# Nanobody mutations at a helical site on an Fe-S metabolism associated protein

A phenylalanine with an aspartate about one helical turn to either side marks this site, where hydrophobic and acidic side chains lie close together. The target was an Fe-S metabolism associated domain-containing protein from Bacteroidales, and the binder was a nanobody (VHH).

Target sequence: MKTKAIYKHQVDFIETLRELDTWVDKFNFLIDLSSLISPVCSSELIPYRIAACQSRTYFRAWSEDGLLRVDGWSNTPVQRGIVASMIKMFDHVPLSEFSTETDIFFHKNSGLINNLTPLRQEGLKEMIKRIIVLYKDTK

Starting nanobody: QVQLVESGGGLVQAEGSLRLSCLVSGDIDSWYMMGWYRQAPGKQREFVARIKSSGSITYADSVRGRFTISKDNSKKTLYLQMGSLQPEDTAVYYCRLLGFSPYWGQGTQVTVSS

Modelled complex:
Amino acid sequence: MKTKAIYKHQVDFIETLRELDTWVDKFNFLIDLSSLISPVCSSELIPYRIAACQSRTYFRAWSEDGLLRVDGWSNTPVQRGIVASMIKMFDHVPLSEFSTETDIFFHKNSGLINNLTPLRQEGLKEMIKRIIVLYKDTK
Amino acid sequence: QVQLVESGGGLVQAEGSLRLSCLVSGDIDSWYMMGWYRQAPGKQREFVARIKSSGSITYADSVRGRFTISKDNSKKTLYLQMGSLQPEDTAVYYCRLLGFSPYWGQGTQVTVSS
Repeated sequence: MKTKAIYKHQVDFIETLRELDTWVDKFNFLIDLSSLISPVCSSELIPYRIAACQSRTYFRAWSEDGLLRVDGWSNTPVQRGIVASMIKMFDHVPLSEFSTETDIFFHKNSGLINNLTPLRQEGLKEMIKRIIVLYKDTK
Repeated sequence: QVQLVESGGGLVQAEGSLRLSCLVSGDIDSWYMMGWYRQAPGKQREFVARIKSSGSITYADSVRGRFTISKDNSKKTLYLQMGSLQPEDTAVYYCRLLGFSPYWGQGTQVTVSS
């Protein structure tokens, strides 16, 4: 039985989104999650802007004591909710749990990626890429 | 770790009333929806009532006007006041919470005799 943190939190996210009836409800859920992130952007995030996003969106990933660390912010509630979701799914996950890029699947399996504008799709892909590059560099 | 614990179920005569409670324990960072579902023997689990974080409340057609959902944030408790109960309301009633993660309670039996 698989109990890895990286799978558990992604499965939870997918299950929650699937229970909501419409994409309007799903986006409102993301907006509610945005309250988990400070309304004020930390100055430490300024270097980590996601260039693809029209919104002012920042995301960083780093390693600390064998753990994946993620942090971010956005000026729009939907994007901030997406960042909050990624923090909930990936912050403090042991880097040893990552093996391939297919270990990150929440965006495809929830249908989220297919319901974002093209620029938001590229922004989300870039955030995921920053995590993937990190664990490939640490191997 | 979040847990949902239902209470208040039991046996009641038709036209009677019951109040169900659902205590939320553990640390919950945020939530989007809390609600009640029920499952009668041999049937699929069905929606009864929900309250969203916005305050928006929705009822199933079969219970509108008879049931009232409410919550007390200070007690971390969700309620379902059930009035004018009928034998068709007999079911196991489940508390549901959608935060980042989804949660179910273990259920409480409500039995309405004619």

All structures and binding outcomes were predicted in silico, and none was measured. Numbering runs sequentially along each chain, without an antibody scheme. Each step mutated the parent, the best design up to that point.

## 1. Tyr32 to Phe and Leu98 to Met

In the binder, Tyr32 (CDR1) lay against target Leu20, Asn28, Phe29 and Asp32, and Leu98 (CDR3) against target Glu19 and Leu20. With Phe and Met in their places, predicted affinity fell.

Phe32 lost target Asn28, Met98 exchanged Leu20 for Thr16, and binder Pro102 left target Glu15. Thinner packing may explain the fall, though neither mutation was tested alone.

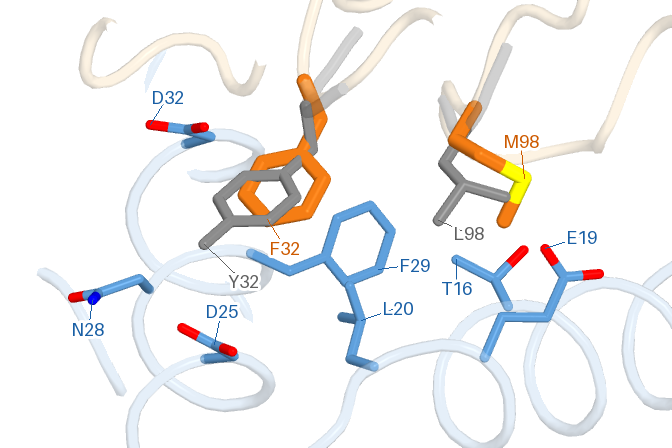
Tyr32 to Phe and Leu98 to Met, with old side chains gray, new ones orange, and target residues, including Glu19, Leu20 and Phe29, blue. In every panel, a dashed line is a polar contact in that particular model; the text goes by what most predictions agree on, which may be fewer bonds.

## 2. Ser53 to Arg and Arg96 to Ile

Binder Ser53 (CDR2) hydrogen-bonded to target Asp32, and Arg96 (CDR3) formed a salt bridge with target Glu19. Mutating them to Arg and Ile was predicted to diminish binding greatly.

No reliable bound structure emerged. Isoleucine cannot make a salt bridge and arginine is much bulkier than serine, so either could have been responsible.

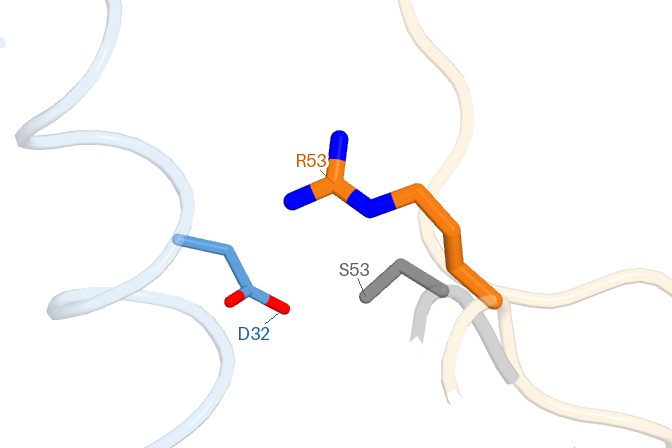
Ser53 to Arg beside target Asp32.

## 3. Asp29 to Tyr and Phe100 to Ile

Binder Asp29 (CDR1) paired with target Lys88, while Phe100 (CDR3) nestled among target His9, Phe13, Leu33, Ser85, Lys88 and Met89. When they became Tyr and Ile, predicted affinity fell sharply.

The nanobody could not be placed with confidence. The pair removed both a complementary charge and an aromatic ring, and both losses may have mattered.

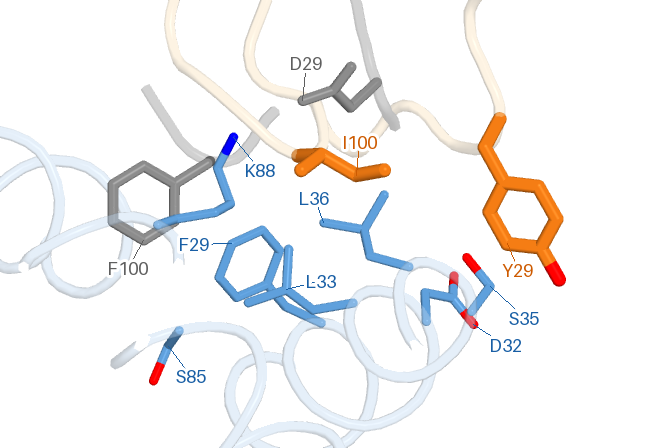
Phe100 to Ile and Asp29 to Tyr, with target residues including Phe29, Leu33, Ser85 and Lys88.

## 4. Pro102 to Asn

Binder Pro102 (CDR3) rested on target Asp12 and Glu15. Asparagine here was predicted to diminish binding.

Asn102 hydrogen-bonded to target Thr16 and the Asp12 backbone. Elsewhere, however, binder Tyr32, Ser53 and Phe100 lost their respective interactions with target Asn28, Asp32 and His9. The local bonds apparently came at the expense of the wider fit.

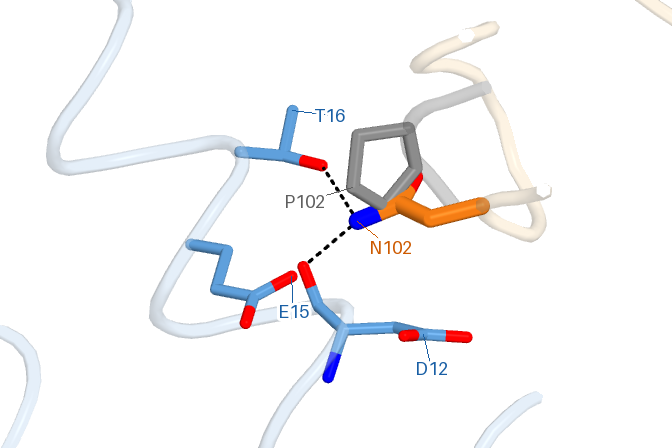
Pro102 to Asn with target Asp12, Glu15 and Thr16.

## 5. Trp31 to His and Arg96 to Tyr

Binder Trp31 (CDR1) only grazed target Asp32, whereas Arg96 held its salt bridge to target Glu19. On mutation to His and Tyr, predicted affinity fell steeply.

The modelled complex was too uncertain to interpret. As in step 2, a large loss accompanied removal of Arg96, suggesting that its charge mattered on this acidic surface, although neither step isolated it.

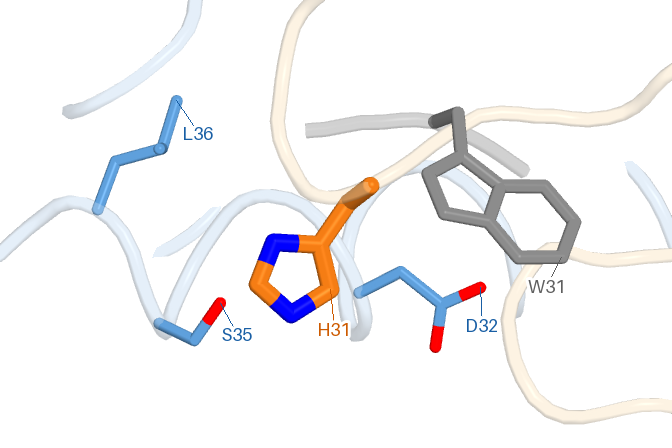
Trp31 to His near target Asp32, Ser35 and Leu36.

## 6. Ser101 to Ala and Pro102 to Lys

In the binder's CDR3, Ser101 hydrogen-bonded to target Asp12, and Pro102 touched target Asp12 and Glu15. Substituting Ala and Lys left predicted affinity essentially unchanged, and the parent was retained.

Ala101 still touched Asp12, without the hydrogen bond. Lys102 lay along Glu15 and formed a salt bridge with target Glu19, which lost its hydrogen bond to binder Tyr37. Gains and losses plausibly cancelled.

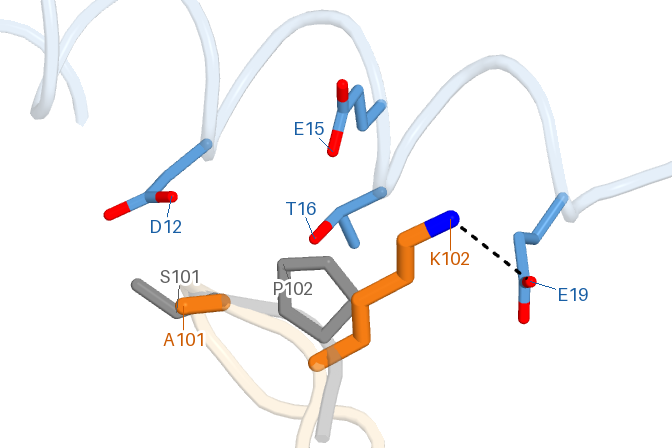
Pro102 to Lys and Ser101 to Ala with target Asp12, Glu15, Thr16 and Glu19.

## 7. Ser56 to Arg

Binder Ser56 (CDR2) had no persistent contact with the target. With arginine in its place, predicted affinity fell.

Arg56 found no stable partner either, and binder Leu98 gained packing against target Thr16. These contacts did not explain the decline.

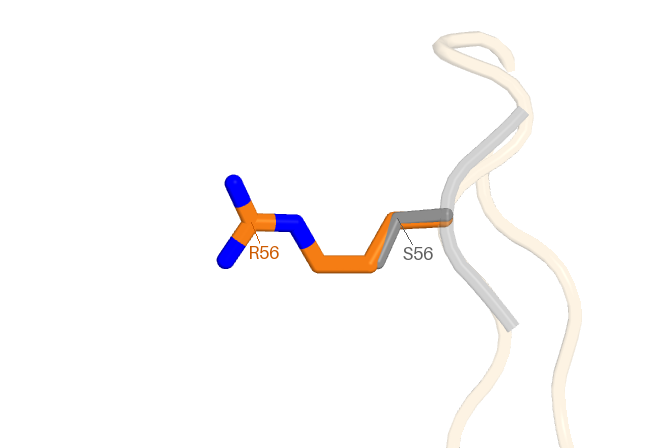
Ser56 to Arg, with no target residue near enough to show.

## 8. Phe100 to Thr

Binder Phe100 occupied the largely hydrophobic patch around target Phe13, Leu33 and Met89, with its backbone hydrogen-bonded to target Thr16. Threonine was predicted to diminish binding severely.

No dependable binding orientation remained. A small polar side chain probably could not cover the patch as the ring had. This single mutation also made Ile100 a plausible contributor to the loss in step 3.

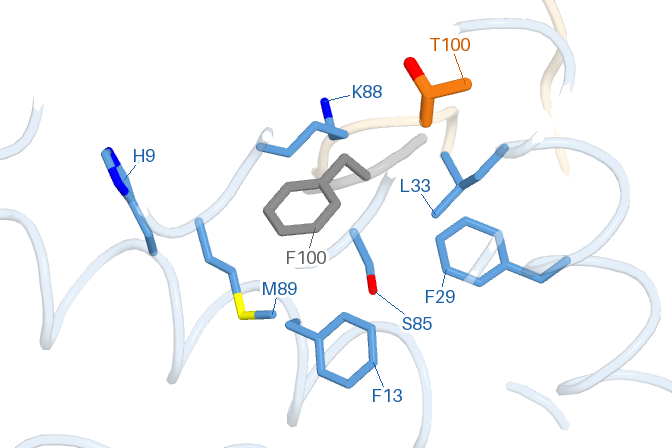
Phe100 to Thr among target residues including His9, Phe13, Leu33 and Met89.

## 9. Pro102 to Ser

Binder Pro102, still seated against target Asp12 and Glu15, became serine. Predicted affinity fell by a wide margin.

The structure was too uncertain to assign contacts. Proline's ring may have steadied CDR3, with serine too short to compensate through polar contacts, as asparagine and lysine perhaps had to differing degrees.

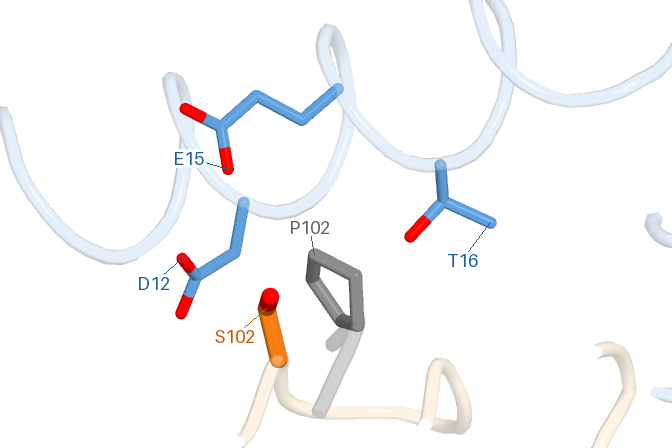
Pro102 to Ser beside target Asp12, Glu15 and Thr16.

## 10. Lys52 to Thr and Pro102 to Asn

Binder Lys52 (CDR2) formed a salt bridge with target Asp25, and Pro102 met target Asp12 and Glu15. Mutating them to Thr and Asn was predicted to boost binding, and this variant became the parent.

The nanobody shifted on the target. Thr52 hydrogen-bonded to target Asp32, and Asn102 to target Asp12, Glu15 and Thr16. Binder Met33 and Arg50 reached target Leu20, while Tyr32 gave up much of its earlier packing. Because Asn102 alone had been unfavorable, Thr52 may have allowed an orientation in which the asparagine's bonds paid off.

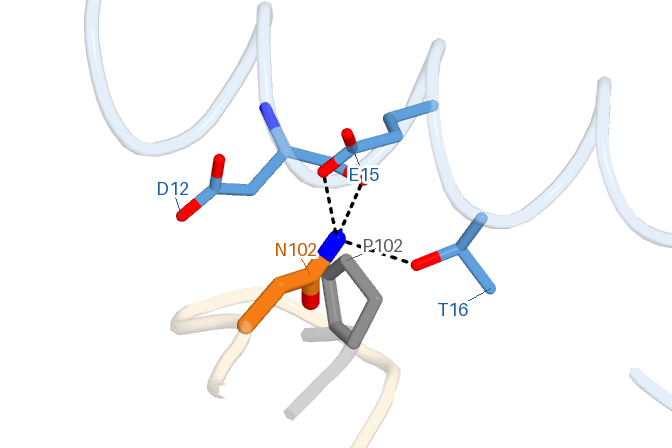
Pro102 to Asn alongside target Asp12, Glu15 and Thr16.

## 11. Trp31 to Val

In the new parent, binder Trp31 made no lasting target contact. Predicted affinity rose with valine, which was carried forward.

Val31 also lacked a steady partner. Binder Asp29 gained a backbone hydrogen bond to target Lys88, and Arg96 lost its salt bridge to target Glu19. Removing bulk may have let CDR1 settle, but the contacts offered no clear explanation.

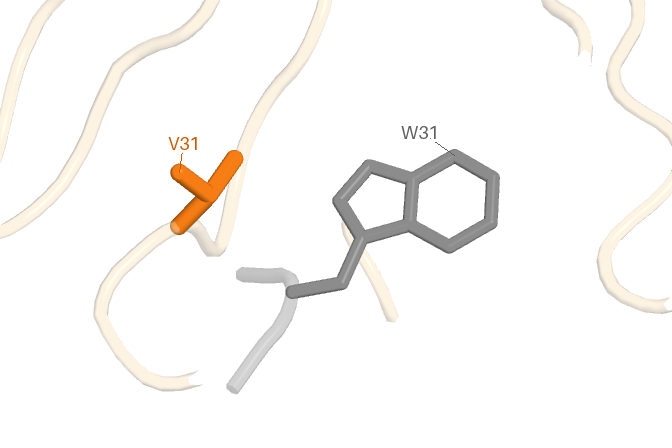
Trp31 to Val, with no target residue within drawing range.

## 12. Gly99 to Glu

The backbone of binder Gly99 (CDR3) hydrogen-bonded to target Thr16 and the Phe13 backbone. Glutamate was predicted to diminish binding greatly.

Glu99 lost those bonds and merely brushed target Lys88. In CDR1, Val31 gained packing as Tyr32 lost it. A long acidic side chain probably could not fit where the loop had approached the helix so closely.

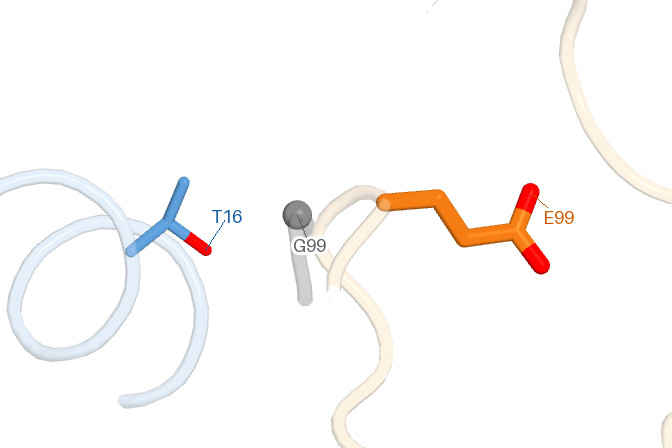
Gly99 to Glu near target Thr16.

## 13. Met33 to Val and Ser56 to Arg

Binder Met33 (CDR1) touched target Leu20, while Ser56 still had no steady partner. With Val and Arg, predicted affinity rose, and both mutations passed into the parent.

Val33 contacted target Leu20 and Phe29, and Arg56 reached target Asn28. Binder Val31 moved onto target Phe29 and Asp32, although that had also happened in step 12. The compact, branched Val33 may have suited the hydrophobic surface, or the shifted orientation may have made Arg56 useful despite step 7. Their contributions were not separated.

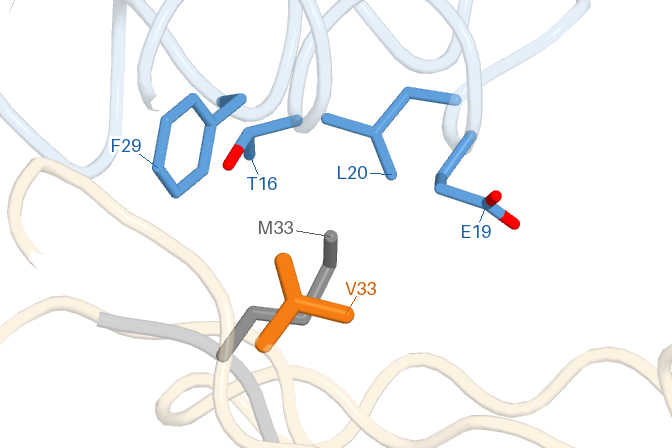
Met33 to Val with target Thr16, Glu19, Leu20 and Phe29.

## 14. Leu98 to Asn and Asn102 to Arg

Binder Leu98 lay over target Thr16 and Glu19, and Asn102 hydrogen-bonded to target Asp12, Glu15 and Thr16. When they became Asn and Arg, predicted affinity fell sharply.

Asn98 hydrogen-bonded to Glu19, and Arg102 traded the hydrogen-bond network for a salt bridge with Asp12. Binder Arg96 switched from target Glu15 to Glu19, and Arg50 lost its bridge to target Asp25. The new polar pairings seemingly could not replace the earlier fit.

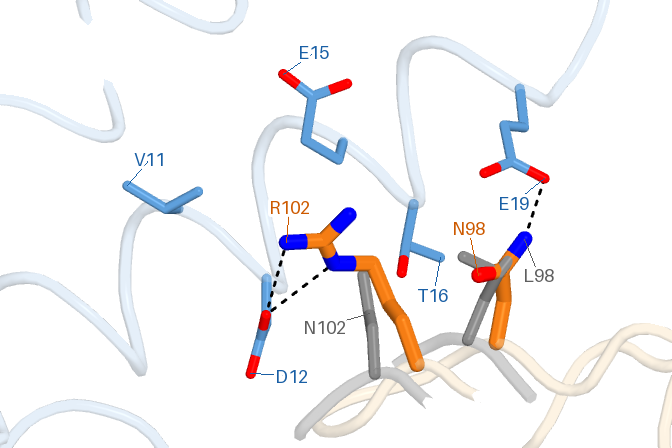
Asn102 to Arg and Leu98 to Asn with target Val11, Asp12, Glu15, Thr16 and Glu19.

## 15. Ser30 to Gly and Gly99 to Ser

Binder Ser30 (CDR1) skimmed target Leu36, and the Gly99 backbone bonded to target Thr16. Predicted affinity held about level with Gly30 and Ser99, so the parent stayed.

Gly30 made no consistent contact, while Ser99 preserved the backbone bond. Together with step 12, this suggested that position 99 had room for a small neutral side chain.

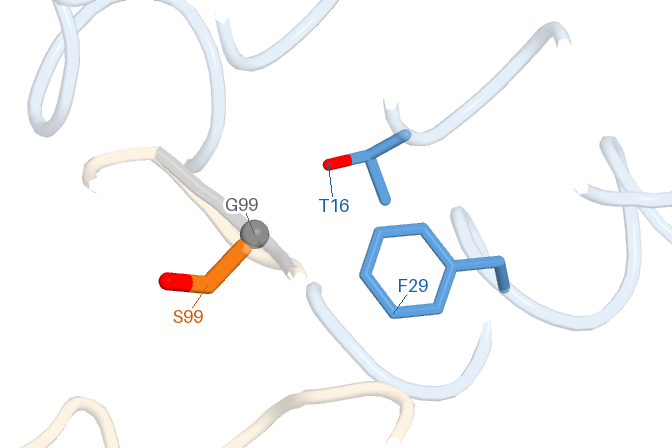
Gly99 to Ser near target Thr16 and Phe29.

## 16. Val31 to Arg and Val33 to Ile

Binder Val31 sat against target Phe29, Asp32, Leu33 and Leu36, and Val33 against target Leu20 and Phe29. Replacing them with Arg and Ile was predicted to diminish binding substantially.

Arg31 kept Leu36 and hydrogen-bonded to target Ser35 but left the rest of the patch, and binder Tyr37 lost packing against target Glu19. Ile33 retained valine's partners. Lost hydrophobic contact at position 31 was the likelier cause, though it was not isolated.

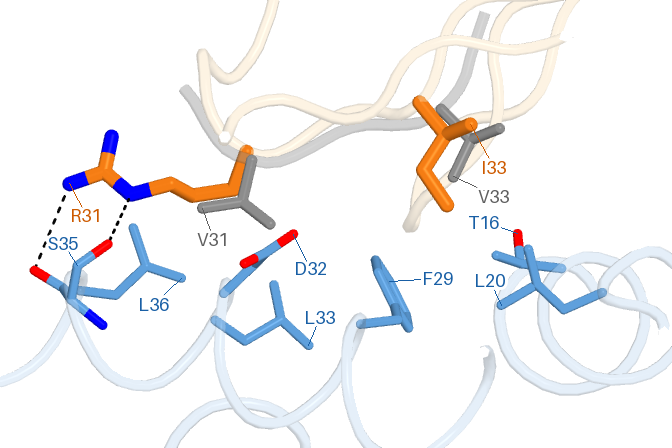
Val31 to Arg and Val33 to Ile with target residues including Leu20, Phe29, Leu33, Ser35 and Leu36.

## The resulting design and the target's preferences

The best design came from step 13 and carried Trp31 to Val, Met33 to Val, Lys52 to Thr, Ser56 to Arg and Pro102 to Asn. Its predicted affinity was far above that of the starting nanobody, and its interface was modelled with confidence.

Final nanobody: QVQLVESGGGLVQAEGSLRLSCLVSGDIDSVYVMGWYRQAPGKQREFVARITSSGRITYADSVRGRFTISKDNSKKTLYLQMGSLQPEDTAVYYCRLLGFSNYWGQGTQVTVSS

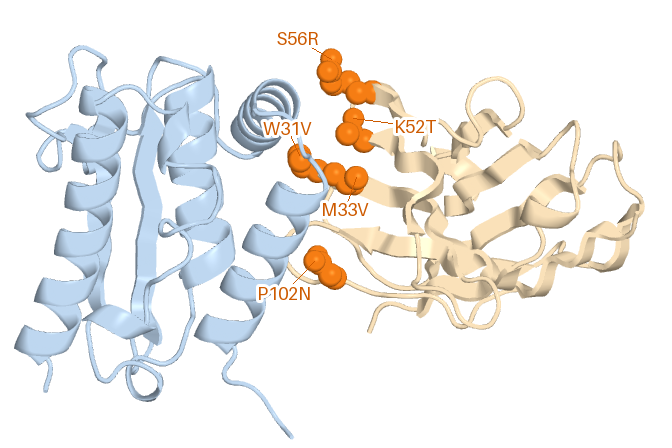
The whole final complex, with the target pale blue, the binder pale orange, and side chains that differ from the start as orange spheres.

On the hydrophobic surface, the predictions favored an aromatic ring at binder position 100, against target Phe13, Leu33 and Met89. They also favored designs with compact nonpolar residues at binder positions 31 and 33 around target Phe29. Along target Asp12 to Glu19, the preferred CDR3 had leucine at 98, a small residue at 99, and a hydrogen-bonding asparagine at 102, the last only when accompanied by Thr52.

Complementary charges surrounded this core. Binder Arg50 paired with target Asp21 and Asp25, Arg96 with target Glu15, and Asp29 with target Lys88. Binder Tyr37 and Ser54 hydrogen-bonded to target Glu19 and Asp32, respectively.

The predictions disfavored shrinking Phe100, placing glutamate at 99 or serine at 102 and, on the evidence of paired mutations, removing Arg96. Despite the site's acidity, they did not reliably reward extra positive charge: designs with new arginines at 31, 53 or 102 lost predicted affinity, and Arg56 was favored only alongside Val33 in the shifted interface.